# Fitting a nanobody to a VapC45 surface

A protein surface that mixes oily and charged groups poses a chemical problem: a binder must cover the former without stranding the latter away from water or a partner. Here that surface belongs to a VapC45 PIN-like domain-containing protein from Actinomycetota. All structures and binding changes are computational predictions, not observations.

Target sequence: MIFVDASVPRSVAAEIKKARSKTVWIGDVFPLDTKDTVWLAEAGRQGWLVITRDKKIRKRPGERRVITESGAGCFVLVYREDLKKSEIAEMILSFLEEMESLFERTPRPFIYTVTKNGDFKQYRL

Starting nanobody: QVQLVESGGGLVQAGGSLRLSCAASGSTEKFLREGWYRQAPGKQRELVAAIYLYGRIRYADSVKGRFTLSRDNAKNTVYLQMNSLKPEDTAVYYCNVFLFEDYWGQGTQVTVSS

Folding the sequences together gives this model.
């Protein structure tokens, strides 16, 4: 299952769902006030492929600890420009096969950063 | 092919109680969200109560303390116990389940007379 957090627009998750039917946006399966540590713990336990724009999950101690302890696998989108929703969706869709390949073969926990040029870099936990 | 069968609606006096049931069939996968919505005449459909992943339950503010959502896993059935009913609760109540898309019941009328 692909899990898209609140940092990515719901309409972008809807575009991803057209290509991968087992895709959810956080608001579809959690109350909107759910803490990041709660859904990260579940993402790790269930083995969800997490897509987020929240670079800070790499550094915030509570979230980093939950990623490590739950075994979460996260892809963090890194770009500096203001991208339109369609451009964010195109970026994710362009690299989705590589995200899925890395998710299958990378021992969890992991965090990869993904640039709009398709550069994947594993963040040291 | 998810099918939802709703029951338990009807006419009741203010202060009374009703229990709605929604039996689900046609899915081998566990639903990711289940609940009840309602729509009064001339109004938009609104959330009444939902069970999210891991049993987290949310209620609309207008029904907190009066309505209780529960689930029977063996029967694949969701219940809405509605107590202390008010005329403002008059609406068509819809069962809803989510499994990568939303599935809706046909709706059941609840009418609360003053």
């Amino acid at each position: 299952m692909i899990f898209v957090d609140a940092s990515v627009p719901r309409s972008v998750a809807a575009e991803i769902k057209k290509a991968r039917s087992k895709t959810v946006w956080i608001g579809d399966v959690f109350p909107l006030d759910t803490k990041d540590t709660v859904w990260l713990a579940e993402a790790g336990r269930q083995g969800w492929l997490v897509i987020t724009r929240d670079k800070k999950i790499r550094k915030r101690p509570g979230e980093r600890r939950v990623i490590t302890e739950s075994g979460a696998g996260c892809f963090v989108l890194v770009y500096r420009e203001d991208l339109k929703k369609s451009e964010i969706a195109e970026m994710i869709l362009s690299f989705l096969e590589e995200m899925e390949s890395l998710f299958e073969r990378t021992p969890r926990p992991f965090i990869y950063t993904v640039t709009k040029n398709g550069d994947f870099k594993q963040y040291r936990l | 092919q998810v099918q939802l069968v709703e029951s338990g609606g009807g006419l009741v006096q203010a202060g009374g109680s009703l229990r709605l049931s929604c039996a689900a069939s046609g899915s081998t996968e566990k639903f990711l969200r289940e609940g009840w919505y309602r729509q009064a005449p001339g109004k938009q459909r609104e959330l009444v109560a939902a069970i999210y992943l891991y049993g987290r339950i949310r209620y609309a503010d207008s029904v907190k303390g009066r309505f209780t959502l529960s689930r029977d896993n063996a029967k694949n059935t969701v219940y809405l116990q509605m107590n202390s009913l008010k005329p403002e609760d008059t609406a068509v109540y819809y069962c809803n389940v989510f499994l990568f898309e939303d599935y809706w019941g046909q709706g059941t009328q609840v009418t609360v007379s003053s």

Numbering is sequential along each chain, not by an antibody scheme. Each design edits the template, the best nanobody so far, within its binding loops, CDR1 to CDR3.

## CDR2 and CDR3

Q: What does Y52I+F100Y do?

A: The modelled interaction gets weaker. In CDR2, Y52 lies against target V29, F30 and P31, whereas the smaller isoleucine reaches only V29. Binder L53 also loses its backbone hydrogen bond to target V29. In CDR3, Y100 keeps the phenylalanine's contacts, so suspicion falls on position 52, without proof.

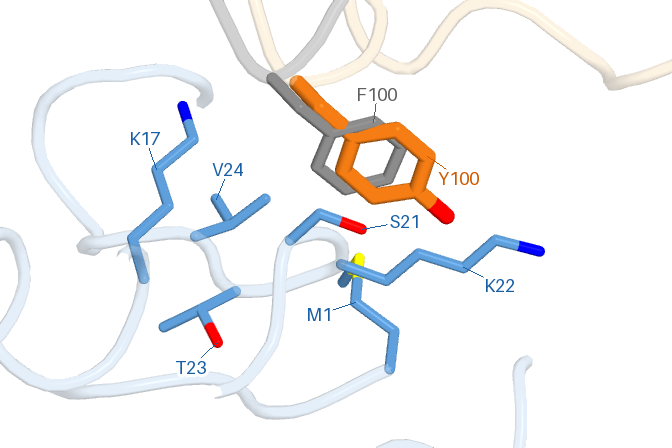
F100Y near target M1, K22 and V24, with the old side chain gray, the new orange and the target blue. Only one of the repeated predictions is pictured each time, with dashes for its possible hydrogen bonds; the text follows the consensus of the predictions, so the two can differ.

Q: How does L53I+Y54L fare in CDR2?

A: It comes out far ahead in the prediction and becomes the template. I53 preserves the backbone bond and the packing against target V29, F30 and W48. L54 touches target E42, as tyrosine does, and adds F30. Better hydrophobic cover of that ring may explain the gain, though neither edit is tested alone.

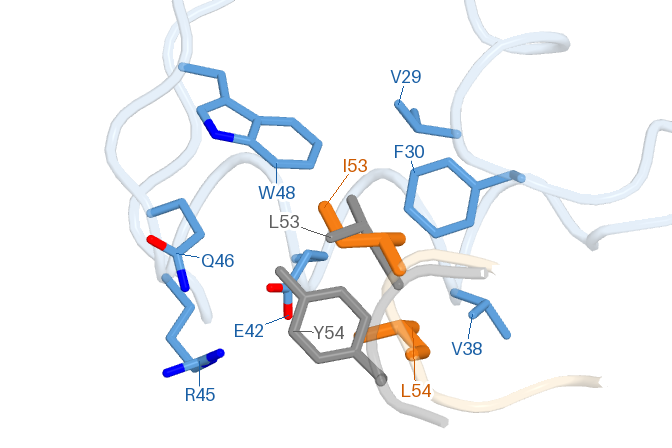
L53I+Y54L beside target V29, F30, E42 and W48.

Q: What follows from R58G+F100E?

A: It is expected to hurt. Glycine gives up R58's salt bridge to target D33 and its contact with P31. E100 retains the backbone hydrogen bond to target K17 but not the ring's packing against M1, K22 and V24. Binder E29's salt bridge to target K22 also disappears.

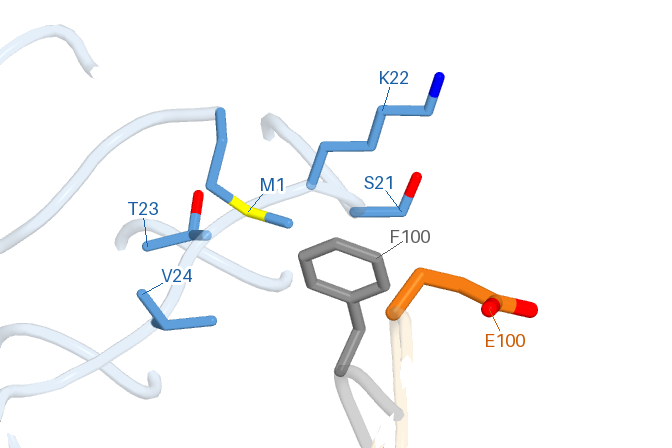
F100E beside target M1, K22 and V24.

Q: What about leucines, in Y52L+F98L?

A: This design scores far below the template. L52 keeps the tyrosine's partners, but L98 only grazes target V24 and V29, where F98 rests against both and D28. Contacts shift elsewhere, and binder E29 loses its salt bridge. Leucine may be too small for position 98.

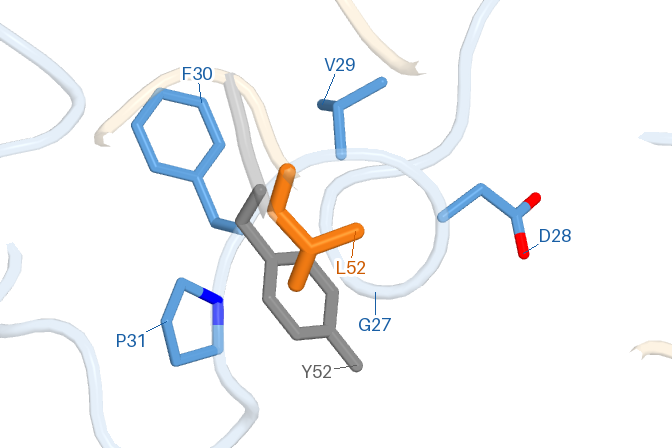
Y52L beside target V29, F30 and P31.

Q: And histidines, in Y52H+F98H?

A: The modelled interaction gets much weaker. The binder cannot be placed reliably, so its new contacts are unknown. Smaller, more polar rings plausibly make poor cover for target V29, which both original rings touch.

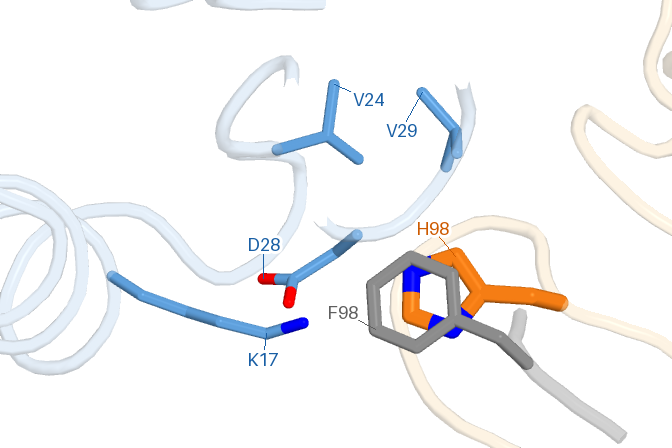
F98H near target V24, D28 and V29.

Q: Where does Y52G+F100M land?

A: It falls far behind in the prediction, with no dependable binding geometry. Glycine removes the ring over target V29 to P31, and flexible methionine replaces the ring beside target M1 and V24. Either loss could matter.

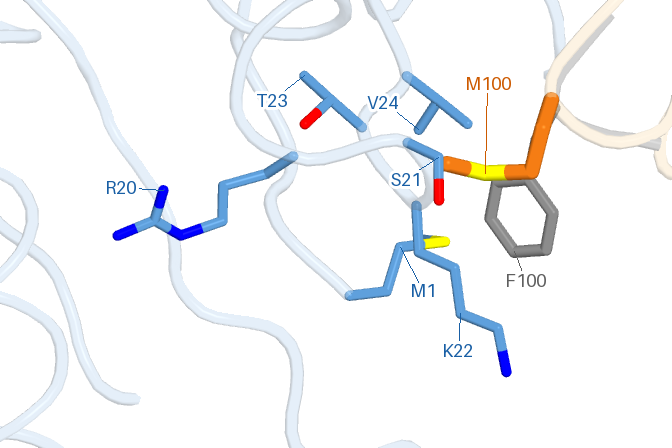
F100M, overlaid on the template's pose, near target M1, K22 and V24.

## The CDR1 side

Q: What happens with T28D+L32K?

A: It is predicted to be helpful and is carried forward. Binder position 28 makes no stable contact before or after. K32 keeps leucine's contact with target V29 and also reaches M1. Lysine's long hydrocarbon stem can pack while its charged tip stays in water, which may contribute here.

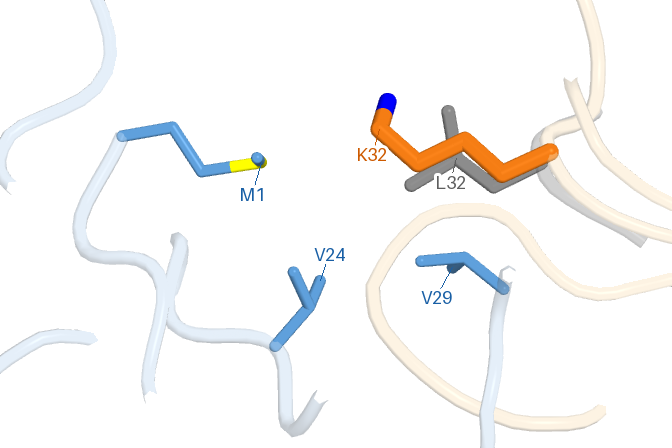
L32K beside target M1, V24 and V29.

Q: How does K30P+K32L compare?

A: It scores below the new template. Restoring leucine keeps target V29 but loses M1, consistent with reach being useful. Binder position 30 has no lasting contact either way, although proline could constrain the loop unfavorably.

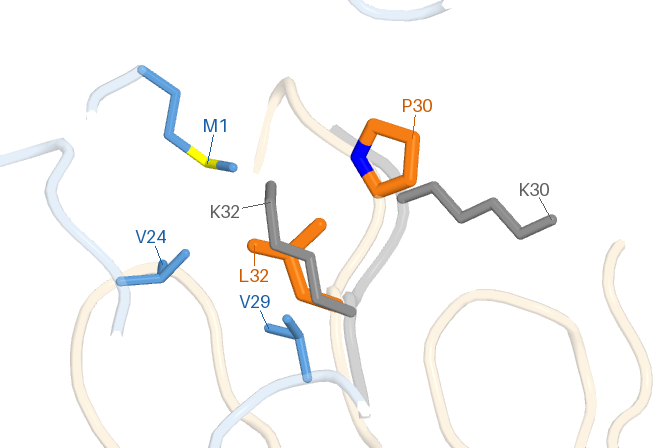
K30P+K32L with target M1, V24 and V29.

## The loops around target V29 and F30

Q: What does L54F+F98H bring?

A: It is predicted to be very harmful. F54 meets target F30 and E42, just as leucine does. H98 touches only target D28, losing V24 and V29, although binder K32 picks up V24. Lost hydrophobic packing at position 98 is the likelier cause.

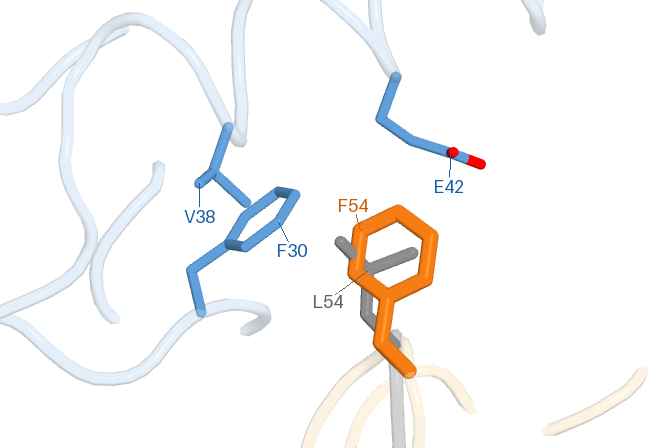
L54F beside target F30, V38 and E42.

Q: What is the effect of Y52V+R58N?

A: The modelled interaction gets far weaker, and the binder's placement is uncertain. Both original residues touch target P31. Their shorter replacements probably cover it less well, and neutral asparagine cannot form arginine's salt bridge to target D33.

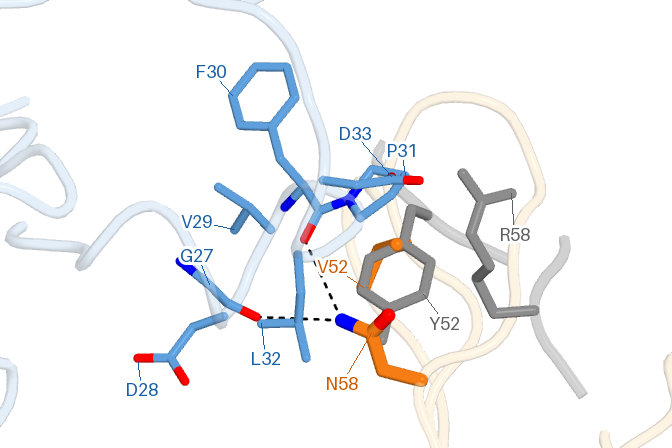
Y52V+R58N near target V29, F30, P31 and D33.

Q: How does Y52H+I53K turn out?

A: It scores far below the template, leaving no trustworthy contacts to read. Lysine may bring an unpaired charge into isoleucine's place among target V29, F30 and W48, but the loss of Y52 could matter as much.

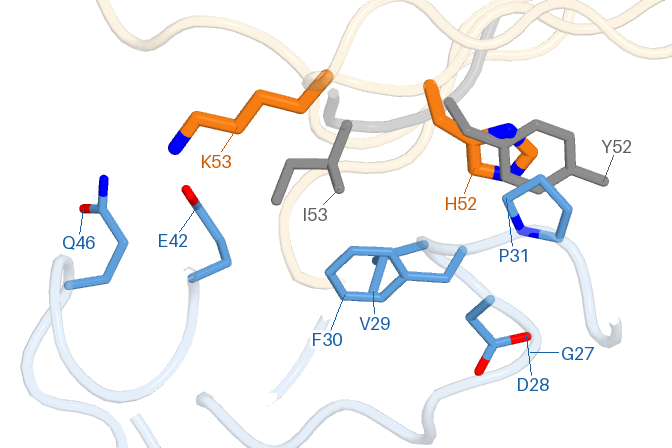
Y52H+I53K, overlaid on the template's pose, near target V29, F30 and P31.

Q: What comes of E34S+L54I?

A: It is expected to hurt. Neither residue at CDR1 position 34 steadily touches the target. I54 still meets target F30 and E42, but binder I53 loses its backbone bond to target V29. Isoleucine's branch near the backbone might disturb the loop, or E34S might act indirectly.

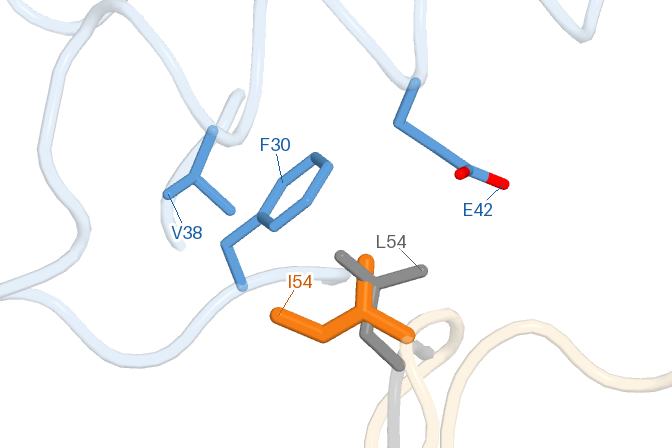
L54I beside target F30, V38 and E42.

Q: What about K32F+R56I?

A: It is predicted to be harmless, about level with the template, which stays. F32 adds target V24 to M1 and V29, while I56 in CDR2 touches target P31 as arginine does. Extra contact need not improve a design.

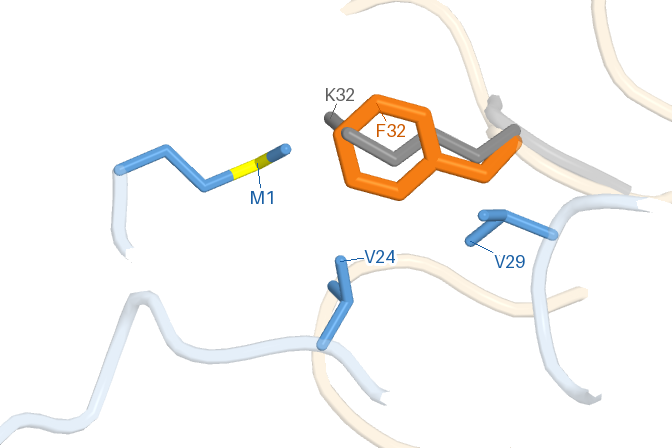
K32F beside target M1, V24 and V29.

Q: How does L54I+F98N fare?

A: It comes out far behind in the prediction, with no settled pose. Small, polar asparagine seems a poor substitute for a ring against target valines. L54I, beside target F30, may share the blame.

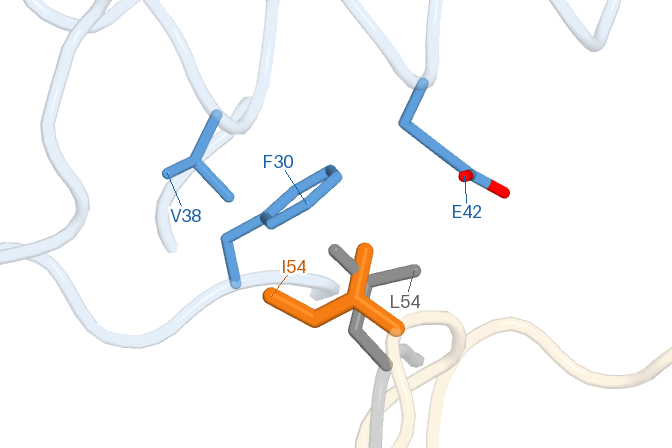
L54I near target F30, V38 and E42.

Q: What does F98S+F100D do in CDR3?

A: It is expected to hurt greatly. The complex is too uncertain to assign contacts, but short polar side chains presumably cannot replace the rings covering target M1, V24 and V29.

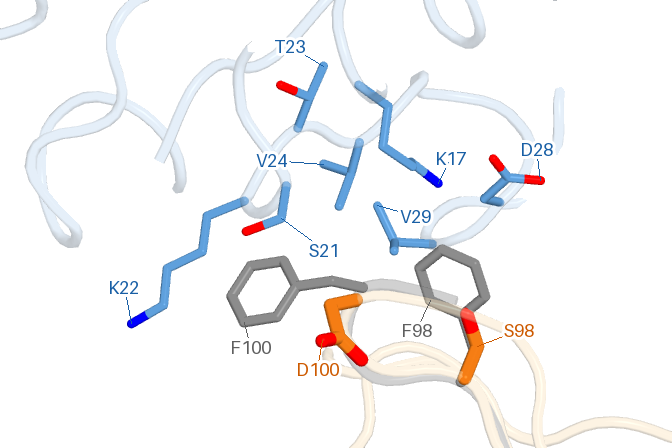
F98S+F100D, overlaid on the template's pose, near target K22, V24 and V29.

Q: And I53T+L54R in CDR2?

A: The modelled interaction gets much weaker. T53 hydrogen-bonds to the backbone of target V29 but loses the packing against V29, F30 and W48. R54 gains a salt bridge to target E42, yet leaves F30 and approaches the like-charged R45. The ion pair apparently cannot repay these costs.

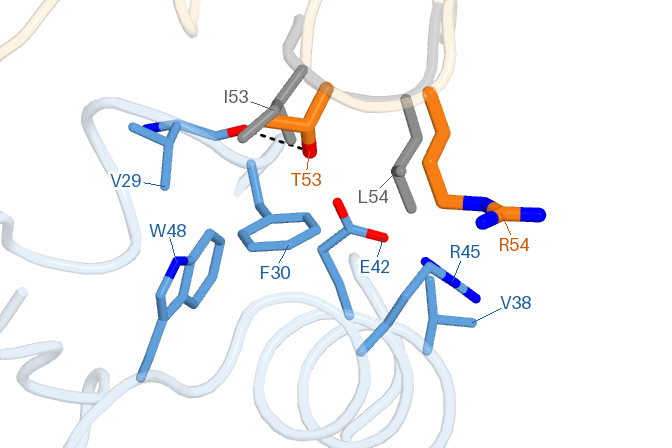
I53T+L54R beside target F30, E42, R45 and W48.

Q: Where does I53L+R56I land?

A: It scores above the template and replaces it. L53, the starting residue, keeps isoleucine's backbone bond and packing, and I56 keeps arginine's contact with target P31. Binder K32 now also touches target V24. Such similar contacts neither explain the gain clearly nor single out an edit.

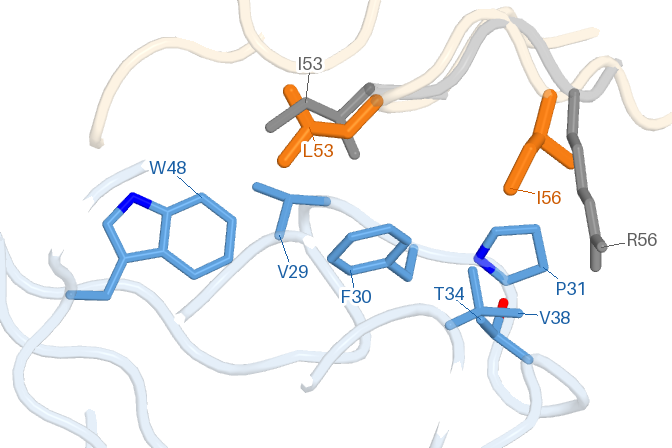
I53L+R56I beside target V29, F30, P31 and W48.

Q: What happens with K32M+R33Y in CDR1?

A: It comes out behind in the prediction. M32 retains lysine's contacts with target M1, V24 and V29, and binder I56 gains target F30. However, R33 hydrogen-bonds to the backbone of target D28, which Y33 merely brushes. That lost bond is the likelier cost.

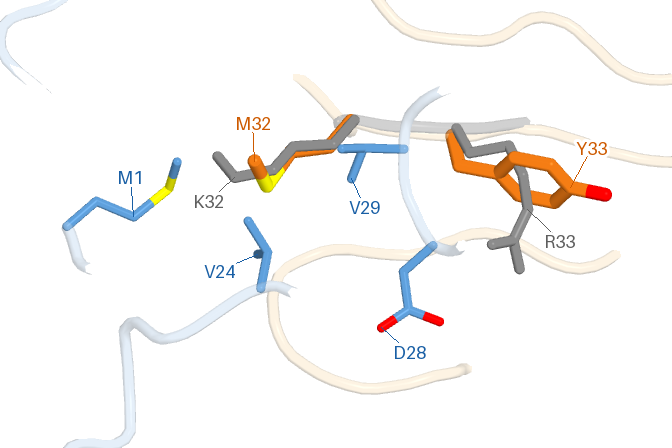
K32M+R33Y beside target M1, V24, D28 and V29.

## The whole interface

The best design carries T28D+L32K+Y54L+R56I. It comes out far ahead of the start in the prediction, with a confidently modelled interface.

Final sequence: QVQLVESGGGLVQAGGSLRLSCAASGSDEKFKREGWYRQAPGKQRELVAAIYLLGIIRYADSVKGRFTLSRDNAKNTVYLQMNSLKPEDTAVYYCNVFLFEDYWGQGTQVTVSS

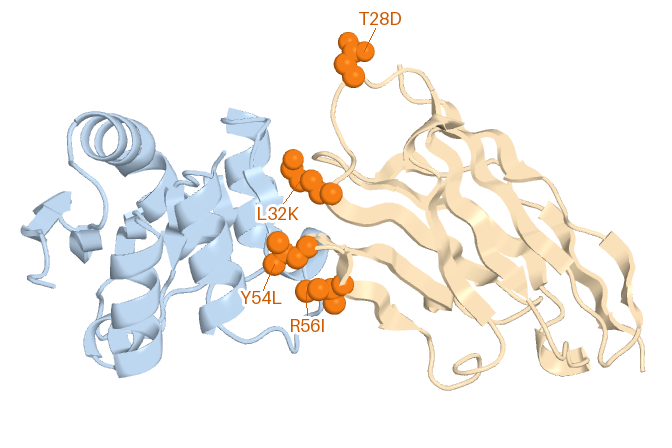
The final complex, with the target pale blue, the binder pale orange and side chains that differ from the start as orange spheres.

The predictions favor hydrophobic cover over target V29, F30, P31 and W48, supplied by binder rings Y52 and F98 and aliphatic residues at 53 and 54, with leucines in the best design. Binder F100 and a long side chain at 32 cover target M1 and V24, while isoleucine at 56 suits target P31.

They also favor keeping the polar links from binder to target: salt bridges from E29 to K22 and R58 to D33, and hydrogen bonds from R33, L53 and F100 to the backbones of D28, V29 and K17, respectively.

Because edits come in pairs, preferences at single positions remain inferences. Still, the predictions argue against shrinking the rings at 52 and 98, placing polar or charged residues at 53, 54 or 98, putting an acid at 100, or trading hydrophobic packing for a salt bridge.